# Side-chain swaps in a minibinder against DarP

The starting design was a 63-residue minibinder of three helices, modelled against a largely helical surface of the dual-action ribosomal maturation protein DarP. The effects reported here come from predicted structures, and real binding may differ.

Target sequence: MRGRDEETGEFRGASRSQQRREALEIFDLGEKLVALTPAQLAKLPVPESLIPHIEESKRITSHIAHKRQLAFLAKHMRREDEQTLAAIRDALDANSDTARREVAAIHRVERWRERLLAEGDVALAELLEAYPAADRQQLRQLVRNAIHERAKNKPPRAYRELFQVLRDLSQEQGLESGDSELEDGESASEDDE

Starting binder sequence: MSLGDEIFENLKIYIARAMNSPNLKEKEVETLKGFYERYKDLFTEEQIKEAKEKLKELESYLQ

Predicted starting complex, target first:
Amino acid sequence: MRGRDEETGEFRGASRSQQRREALEIFDLGEKLVALTPAQLAKLPVPESLIPHIEESKRITSHIAHKRQLAFLAKHMRREDEQTLAAIRDALDANSDTARREVAAIHRVERWRERLLAEGDVALAELLEAYPAADRQQLRQLVRNAIHERAKNKPPRAYRELFQVLRDLSQEQGLESGDSELEDGESASEDDE
Amino acid sequence: MSLGDEIFENLKIYIARAMNSPNLKEKEVETLKGFYERYKDLFTEEQIKEAKEKLKELESYLQ
């Protein structure tokens, strides 16, 4: 009996399995992008280098030419930084109900940051009412530093950190929104059963 | 509610994420500037003003 290399694929399975998974994920991402309507595609942070390939794939009605264009698109996508592909994947999730809620949460964080920079302590006081876990001293310092950075054209370290702090607060308070501001706590008094 | 509004809201999010990136690269800024230029005809004048301000600020943070 001839010894089959049944294990050939297996002994390289972890590395080959990982490479195959990565290649399939990239190809799948390309297919998803091409399947999107122009309106849906317009909402994603796709590099200009990929746009012509995606649009050409959408226009091609021949099955053979379409498959060829998809393979060409996938080849270009494999050359993109993982960070670029990750950004597209994250944005693509925004086309689901979960992603829509995440997008709304991020938008709310950006609005808070804009208000803090424009309104200062007035907005900060409102934030602390909405997000009791917030650190007043930290936020005030970050806002001051961010204003200073912008005025002096410095690297926006505080501006970036402010976003992260606000995002973390929003995510934590989002999980507690059912009982924050006493909105559900008040209505739940009847449901003692 | 309009397509332009949705694209603009997403653009704001992508800019904020890029500004929050630990290592902002020219590629990221170029991608978002291209995104804006590609769809700016769908934006209101107020959205265009805001997008340009945000992108200019983002670009100022390179390196």

The binder's first two helices made most of the contacts. From helix 1, Glu6 formed a salt bridge with target Lys43, while Asn10 and Tyr14 hydrogen-bonded to that lysine's backbone. From helix 2, Phe35 lay against target Lys43, Leu44 and Pro45, and Arg38 paired with target Glu48 and Glu55. The end of helix 1, the following loop and helix 3 reached the region around target Arg160. Each trial altered the best design so far, called the parent, and was judged against it. All swaps were in the binder.

Trial 1. Y14H/K27E/Y39L ranked far worse than the parent. The variant could not be placed reliably on the target, so only the old contacts offered clues. Tyr14 had bonded to the backbone of target Lys43 and rested against Leu44, Pro45 and Ala91, a spread that the shorter histidine might not span. Binder Lys27 had paired with target Asp81, which would tend to repel a glutamate, and Tyr39 had covered target Ala42. Any of the swaps could have contributed.

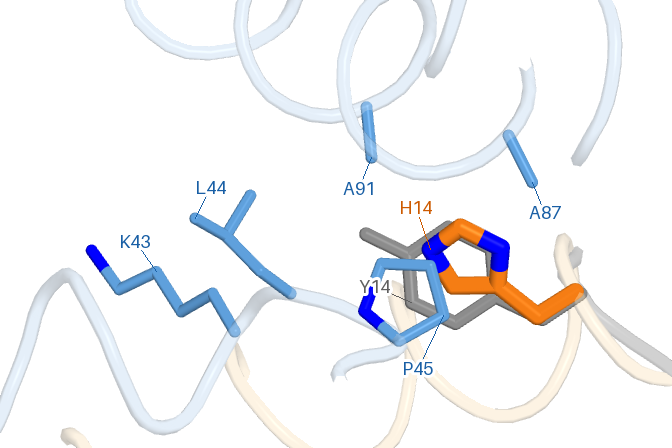
Y14H near target Lys43, Leu44, Pro45 and Ala91, overlaid on the parent's pose, with the old side chain gray, the new one orange and target residues blue. Dashes in these pictures mark polar contacts in a single prediction; the discussion ignores those that don't recur across predictions.

Trial 2. I13W/Y14V/E28N was predicted to bind worse, and its position on the target was uncertain. In the parent, Ile13 had met target Val103, and Glu28 had met target Gln83. Tryptophan may have been too bulky at position 13, while valine at 14 could supply neither the reach nor the hydroxyl of tyrosine. The starting design remained the parent.

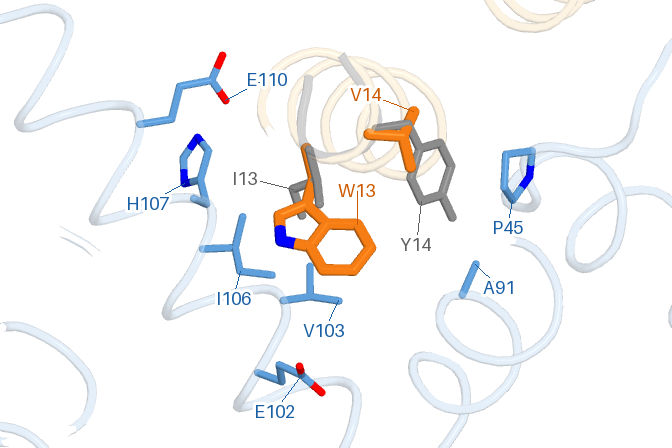
I13W and Y14V, overlaid on the parent's pose, with target Pro45, Ala91, Val103 and Ile106.

Trial 3. A16L/E57A gave a predicted gain. Ala16 had made no consistent contact, whereas Leu16 reached target Ile106. In helix 3, Glu57 had only grazed target Tyr159, and Ala57 had no regular partner. The new hydrophobic contact between leucine and isoleucine was the likelier explanation, although the swaps were not tested separately. Both were carried forward.

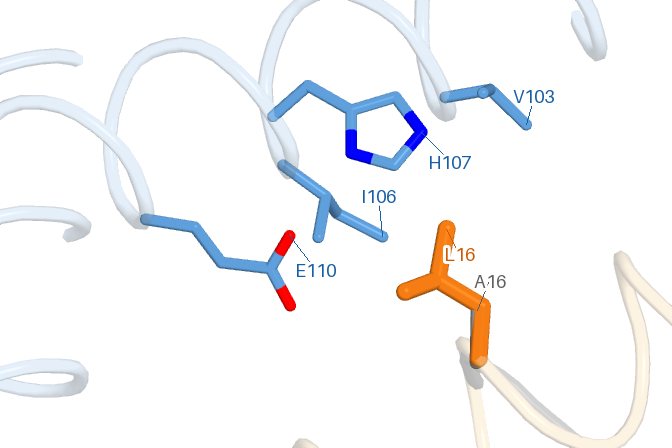
A16L beside target Val103, Ile106, His107 and Glu110, with the old binder overlaid on the new pose.

Trial 4. With N20Y alone, the design ranked better. Asn20, at the end of helix 1, had touched target Phe163 and made a backbone hydrogen bond to Gln164. Tyr20 kept the Phe163 contact without that bond, and elsewhere binder Glu28 gained a hydrogen bond to target Thr84. An aromatic ring offers phenylalanine a broader nonpolar surface than a small amide does, which may explain the gain. This variant became the parent.

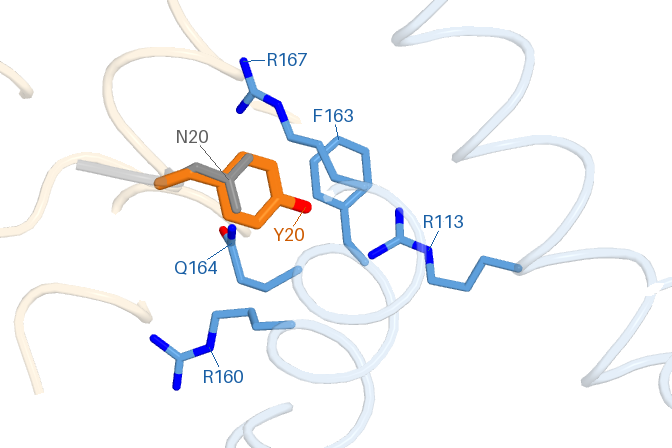
N20Y among target Arg113, Phe163, Gln164 and Arg167, with the old binder overlaid on the new pose.

Trial 5. E6N/N10S was computed to be strongly unfavorable. Asn6 bonded to the backbone of target Lys43 and touched Ala91, but could not replace the salt bridge of Glu6. Ser10 bonded to the backbone of target Asp90, where Asn10 had held that of Lys43. The binder shifted, making fresh contacts with target Pro45, Ala87 and Ala94, while its Ile7 left Ala42 and its Tyr14 lost both Leu44 and the bond to Lys43. The original pair appeared to hold helix 1 in register, and the parent was kept.

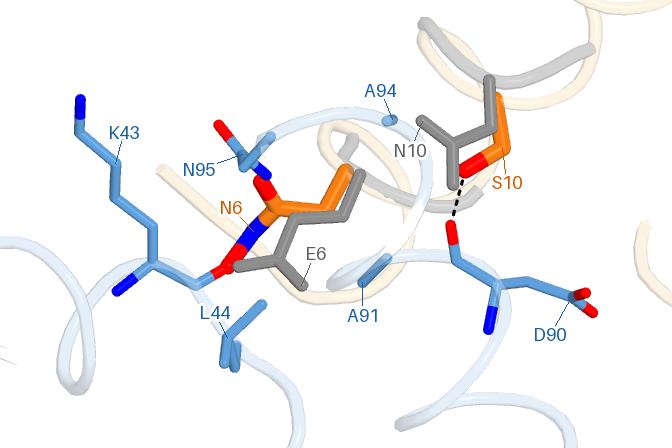
E6N and N10S near target Lys43, Asp90, Ala91 and Ala94, with the old binder overlaid on the new pose.

Trial 6. A large predicted loss followed K25N/L32K/Y39F, for which no dependable binding position emerged. Lys25 had only brushed target Asp81 and Gln83, Leu32 had skimmed target Pro45, and Tyr39 had rested on target Ala42. These modest contacts did not explain so large a loss. One possibility was that a charge in place of Leu32 disturbed the binder's own helix packing. The swaps were discarded.

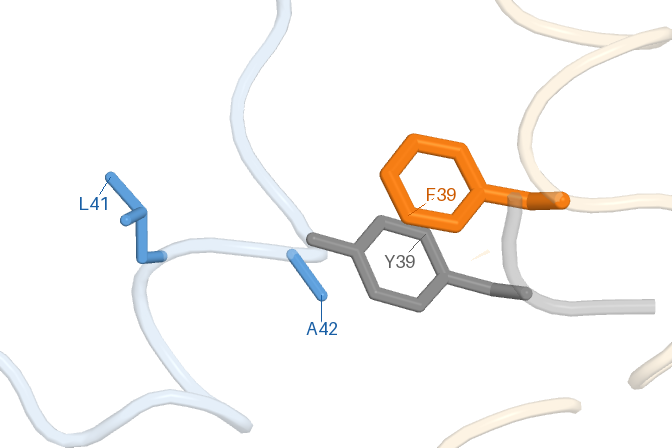
Y39F beside target Leu41 and Ala42.

Trial 7. E6L/T31S/Y61F ranked much worse, with no clear placement on the target. Leucine could not reproduce the salt bridge from Glu6 to target Lys43. Serine lacked the methyl group of Thr31, which had lain against target Pro47, and phenylalanine lacked the hydroxyl of Tyr61, which had lain against target Arg160. The lost charge was a plausible cause but was not isolated, and the parent stood.

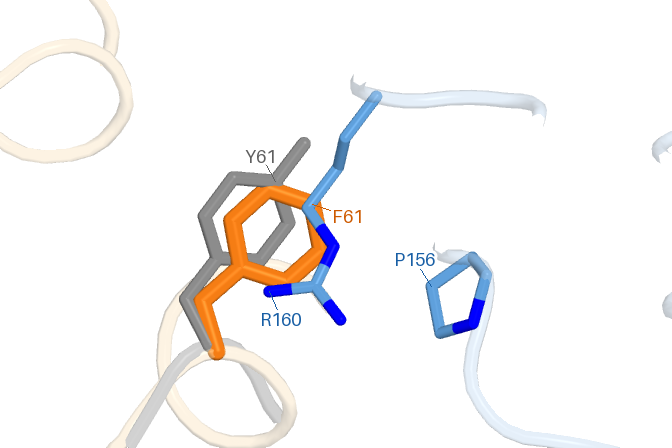
Y61F near target Pro156 and Arg160, overlaid on the parent's pose.

Trial 8. The single swap Y20G was predicted to bind far worse. Where the tyrosine had pressed against target Phe163, glycine made only glancing contact. Binder Glu28 also lost its hydrogen bond to target Thr84, although Leu16 gained a contact with target Glu110. Together with trial 4, this suggested that a large side chain was useful here, and the flexibility of glycine may also have loosened the helix end. Tyr20 stayed.

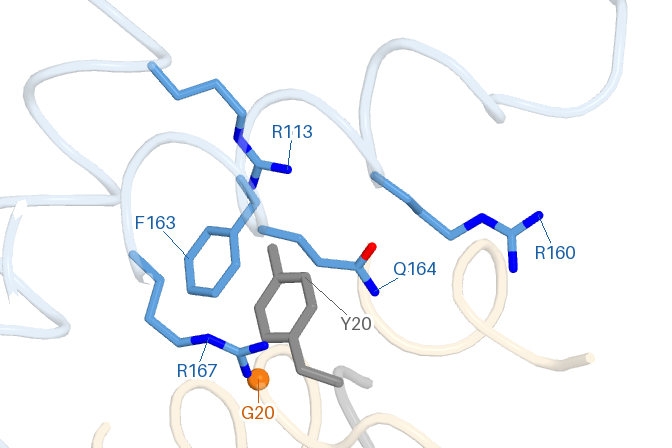
Y20G among target Arg113, Arg160, Phe163, Gln164 and Arg167.

Trial 9. R38L/Y61D was highly unfavorable in the prediction, and the arrangement of the complex was left in doubt. Arg38 had suited its site, pairing with target Glu48 and Glu55 while lying against Ile51. Leucine could offer only the nonpolar part of that interaction. Aspartate at 61 might in principle have paired with target Arg160, but it removed the ring that had rested there. Neither swap was retained.

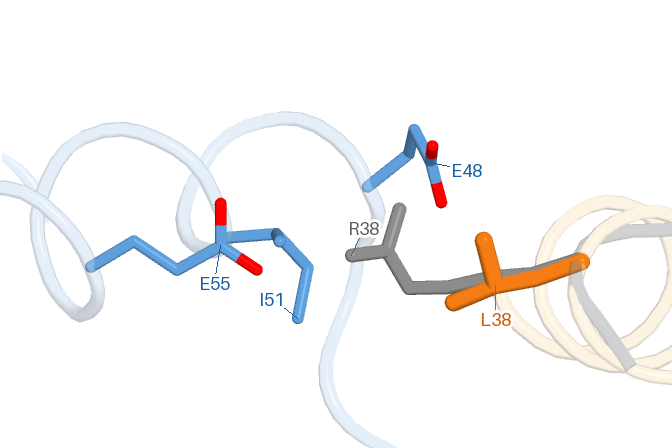
R38L facing target Glu48, Ile51 and Glu55, overlaid on the parent's pose.

Trial 10. E6R/E9R brought a large predicted loss and no trustworthy model of the complex. Glu6 had been paired with target Lys43, whereas Glu9 had no consistent partner. Replacing both with arginine removed the salt bridge and made this stretch of helix 1 much more positive, probably a poor match for the lysine. The parent was unchanged.

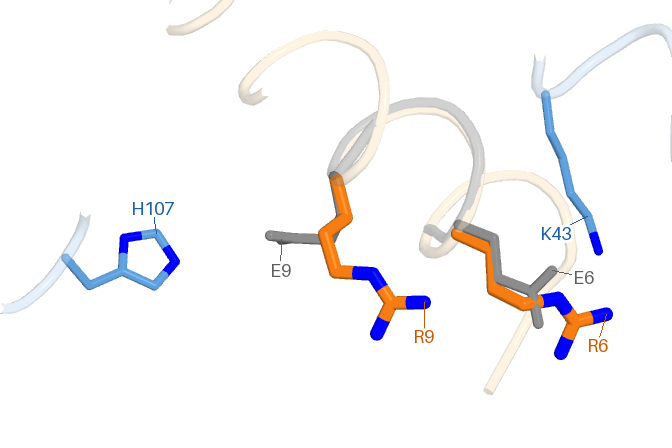
E6R and E9R with target Lys43 and His107, overlaid on the parent's pose.

Trial 11. K25S/E28L/A57E was predicted to bind better. In the loop, Lys25 had scarcely reached the target, but Ser25 hydrogen-bonded to target Asp81 and, through its backbone, to Gln83. Leu28 kept the contact that Glu28 had made with Gln83, giving up a hydrogen bond to target Thr84 but removing a negative charge close to Asp81. The restored Glu57 now formed a salt bridge with target Arg113.

Other contacts changed too. Binder Arg17 gained a salt bridge to target Asp90, and Ile7 reached target Lys43. Binder Ile13 left Val103, Lys27 lost a salt bridge to Glu80, and Tyr20 left Phe163, now lying against target Ile106, Arg167 and Gln171 and bonding to Ser170. Better matching of charges and hydrogen bonds probably helped, but no single swap could be credited. All three entered the new parent.

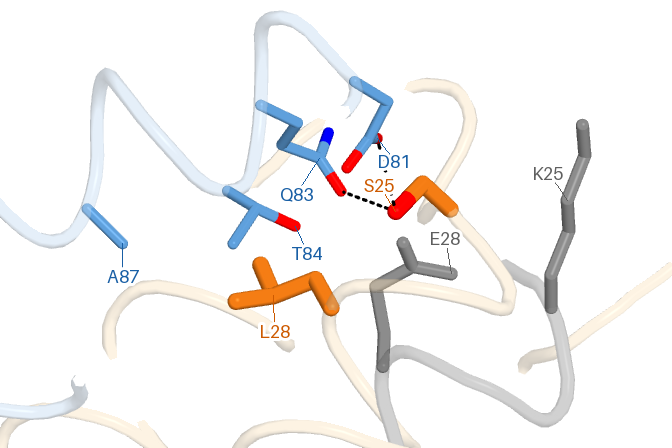
E28L and K25S beside target Asp81, Gln83, Thr84 and Ala87.

Trial 12. E6I/Y20A/L28S ranked far worse. Ile6 still touched target Lys43, but without a salt bridge. Ala20 met target Ile106 and Phe163 and made a backbone bond to Arg167, yet lacked the tyrosine's bonds to Ser170 and Gln171. Ser28 no longer held target Gln83, and binder Ile7, Arg17 and Ser21 also lost contacts. The result fitted the preference for a large residue at 20, though the other swaps may have shared the blame. The parent was kept.

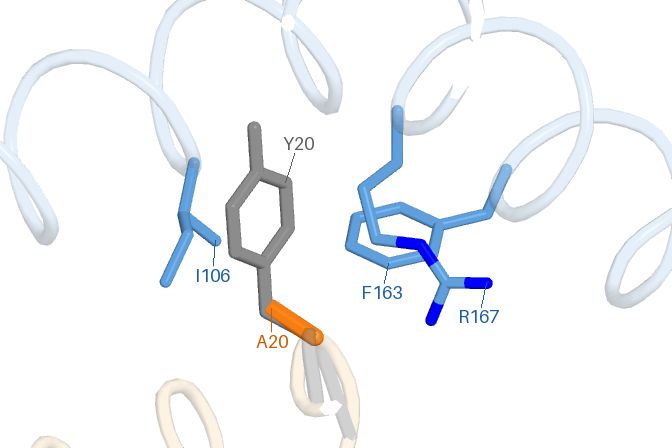
Y20A near target Ile106, Phe163 and Arg167, with the old binder overlaid on the new pose.

Trial 13. E6S/T31N/S60E was computed to be unfavorable. Ser6 stayed against target Lys43 but had no charge to pair with it. Like Thr31, Asn31 touched target Pro47, and it turned a packing contact with Thr84 into a hydrogen bond. Glu60 only brushed target Pro156 and Arg160, where Ser60 had sat against the arginine. Binder Tyr20 gained target Arg113 and Phe163, but Arg17 lost Asp90 and Ile106. The new contacts apparently did not make up for the old, and the variant was dropped.

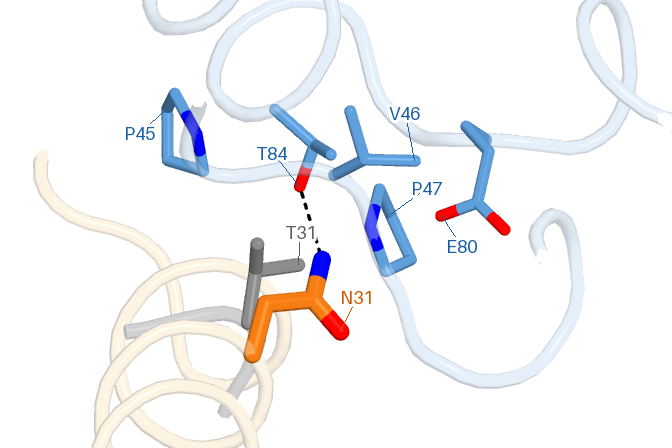
T31N beside target Pro45, Val46, Pro47, Glu80 and Thr84.

Trial 14. For E6K/R17L, the outcome was a predicted loss. Lys6 remained against target Lys43, replacing an attraction with neighboring like charges. Leu17 preserved the contact of Arg17 with target Ile106 but gave up its salt bridges to Asp90 and Glu102. Both swaps removed charge pairing, so their shares could not be separated, and neither was kept.

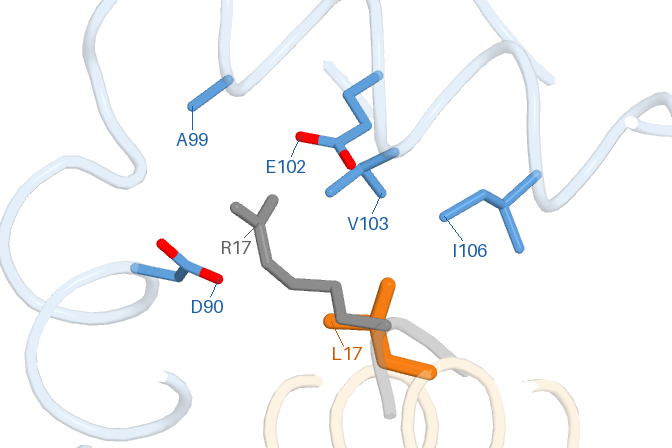
R17L among target Asp90, Ala99, Glu102, Val103 and Ile106.

Trial 15. L3I/R38Y was predicted to bind much worse. Ile3 only grazed target Lys43, against which Leu3 had rested. Tyr38 retained target Ile51 but lost the arginine's salt bridges to Glu48 and Glu55. Binder Ile7 and Phe35 also came away from Lys43, and Arg17 lost its salt bridge to target Asp90. As in trial 9, an uncharged residue seemed a poor fit for this acidic patch, although a second swap again accompanied it. The parent stood.

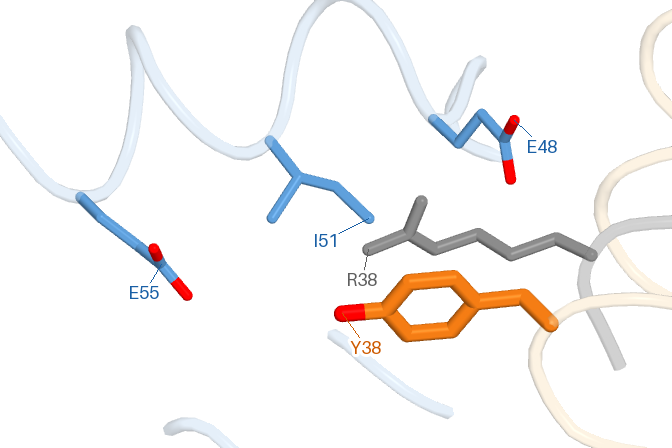
R38Y facing target Glu48, Ile51 and Glu55.

Trial 16. On its own, S25V caused a large predicted loss. Ser25 had bonded to target Asp81 and Gln83, whereas Val25 engaged neither and made only faint contact with target Arg160. Binder Tyr20 regained target Phe163, but Met19 lost Phe163 and Arg167, and Arg17 no longer lay against Asp90. Valine has no hydroxyl to donate to aspartate, and its branched side chain may also have distorted the loop. Ser25 was retained.

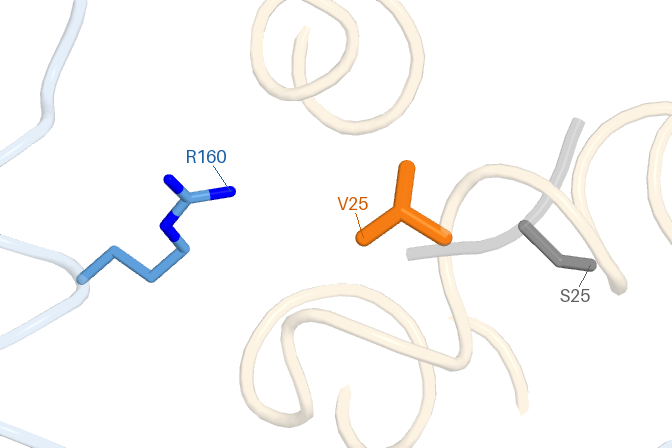
S25V with target Arg160, with the old binder overlaid on the new pose.

The best design overall came from trial 11 and differed from the start by A16L/N20Y/K25S/E28L, position 57 having returned to glutamate. It ranked far better than the starting design, and its interface was predicted with confidence.

Final binder sequence: MSLGDEIFENLKIYILRAMYSPNLSEKLVETLKGFYERYKDLFTEEQIKEAKEKLKELESYLQ

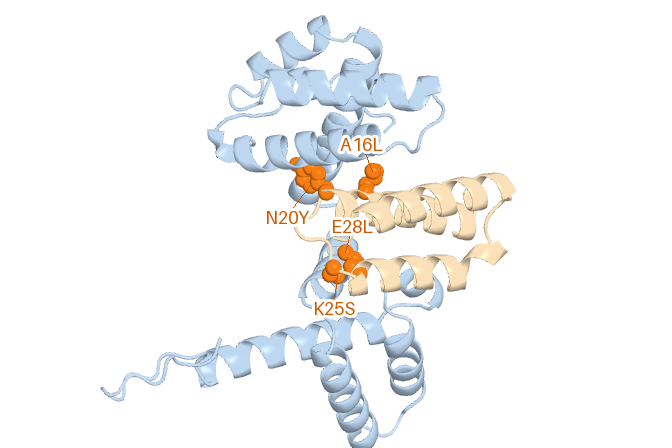
The final complex, with the target pale blue, the binder pale orange and the side chains that differ from the start shown as orange spheres.

Against DarP, the predictions favored a binder that surrounded target Lys43 and its adjoining loop, with an acid at position 6, hydrogen bonds to the target backbone from Asn10 and Tyr14, and nonpolar packing from Leu3, Ile7 and Phe35. They also favored matched charges: Arg38 for target Glu48 and Glu55, Arg17 for target Asp90 and Glu102, and Glu57 for target Arg113. Near target Ile106 they preferred a hydrophobic residue at 16 and a large aromatic one at 20. Beside target Asp81 and Gln83, they preferred a small hydrogen-bond donor at 25 and an uncharged, nonpolar side chain at 28.

The evidence was most direct for Tyr20 and Ser25, where single swaps were tested, and the other preferences were inferred from contacts and combined swaps. The predictions argued against shrinking residue 20, putting valine at 25, replacing Tyr14 with a smaller residue, or removing or reversing the charges at 6, 17 and 38.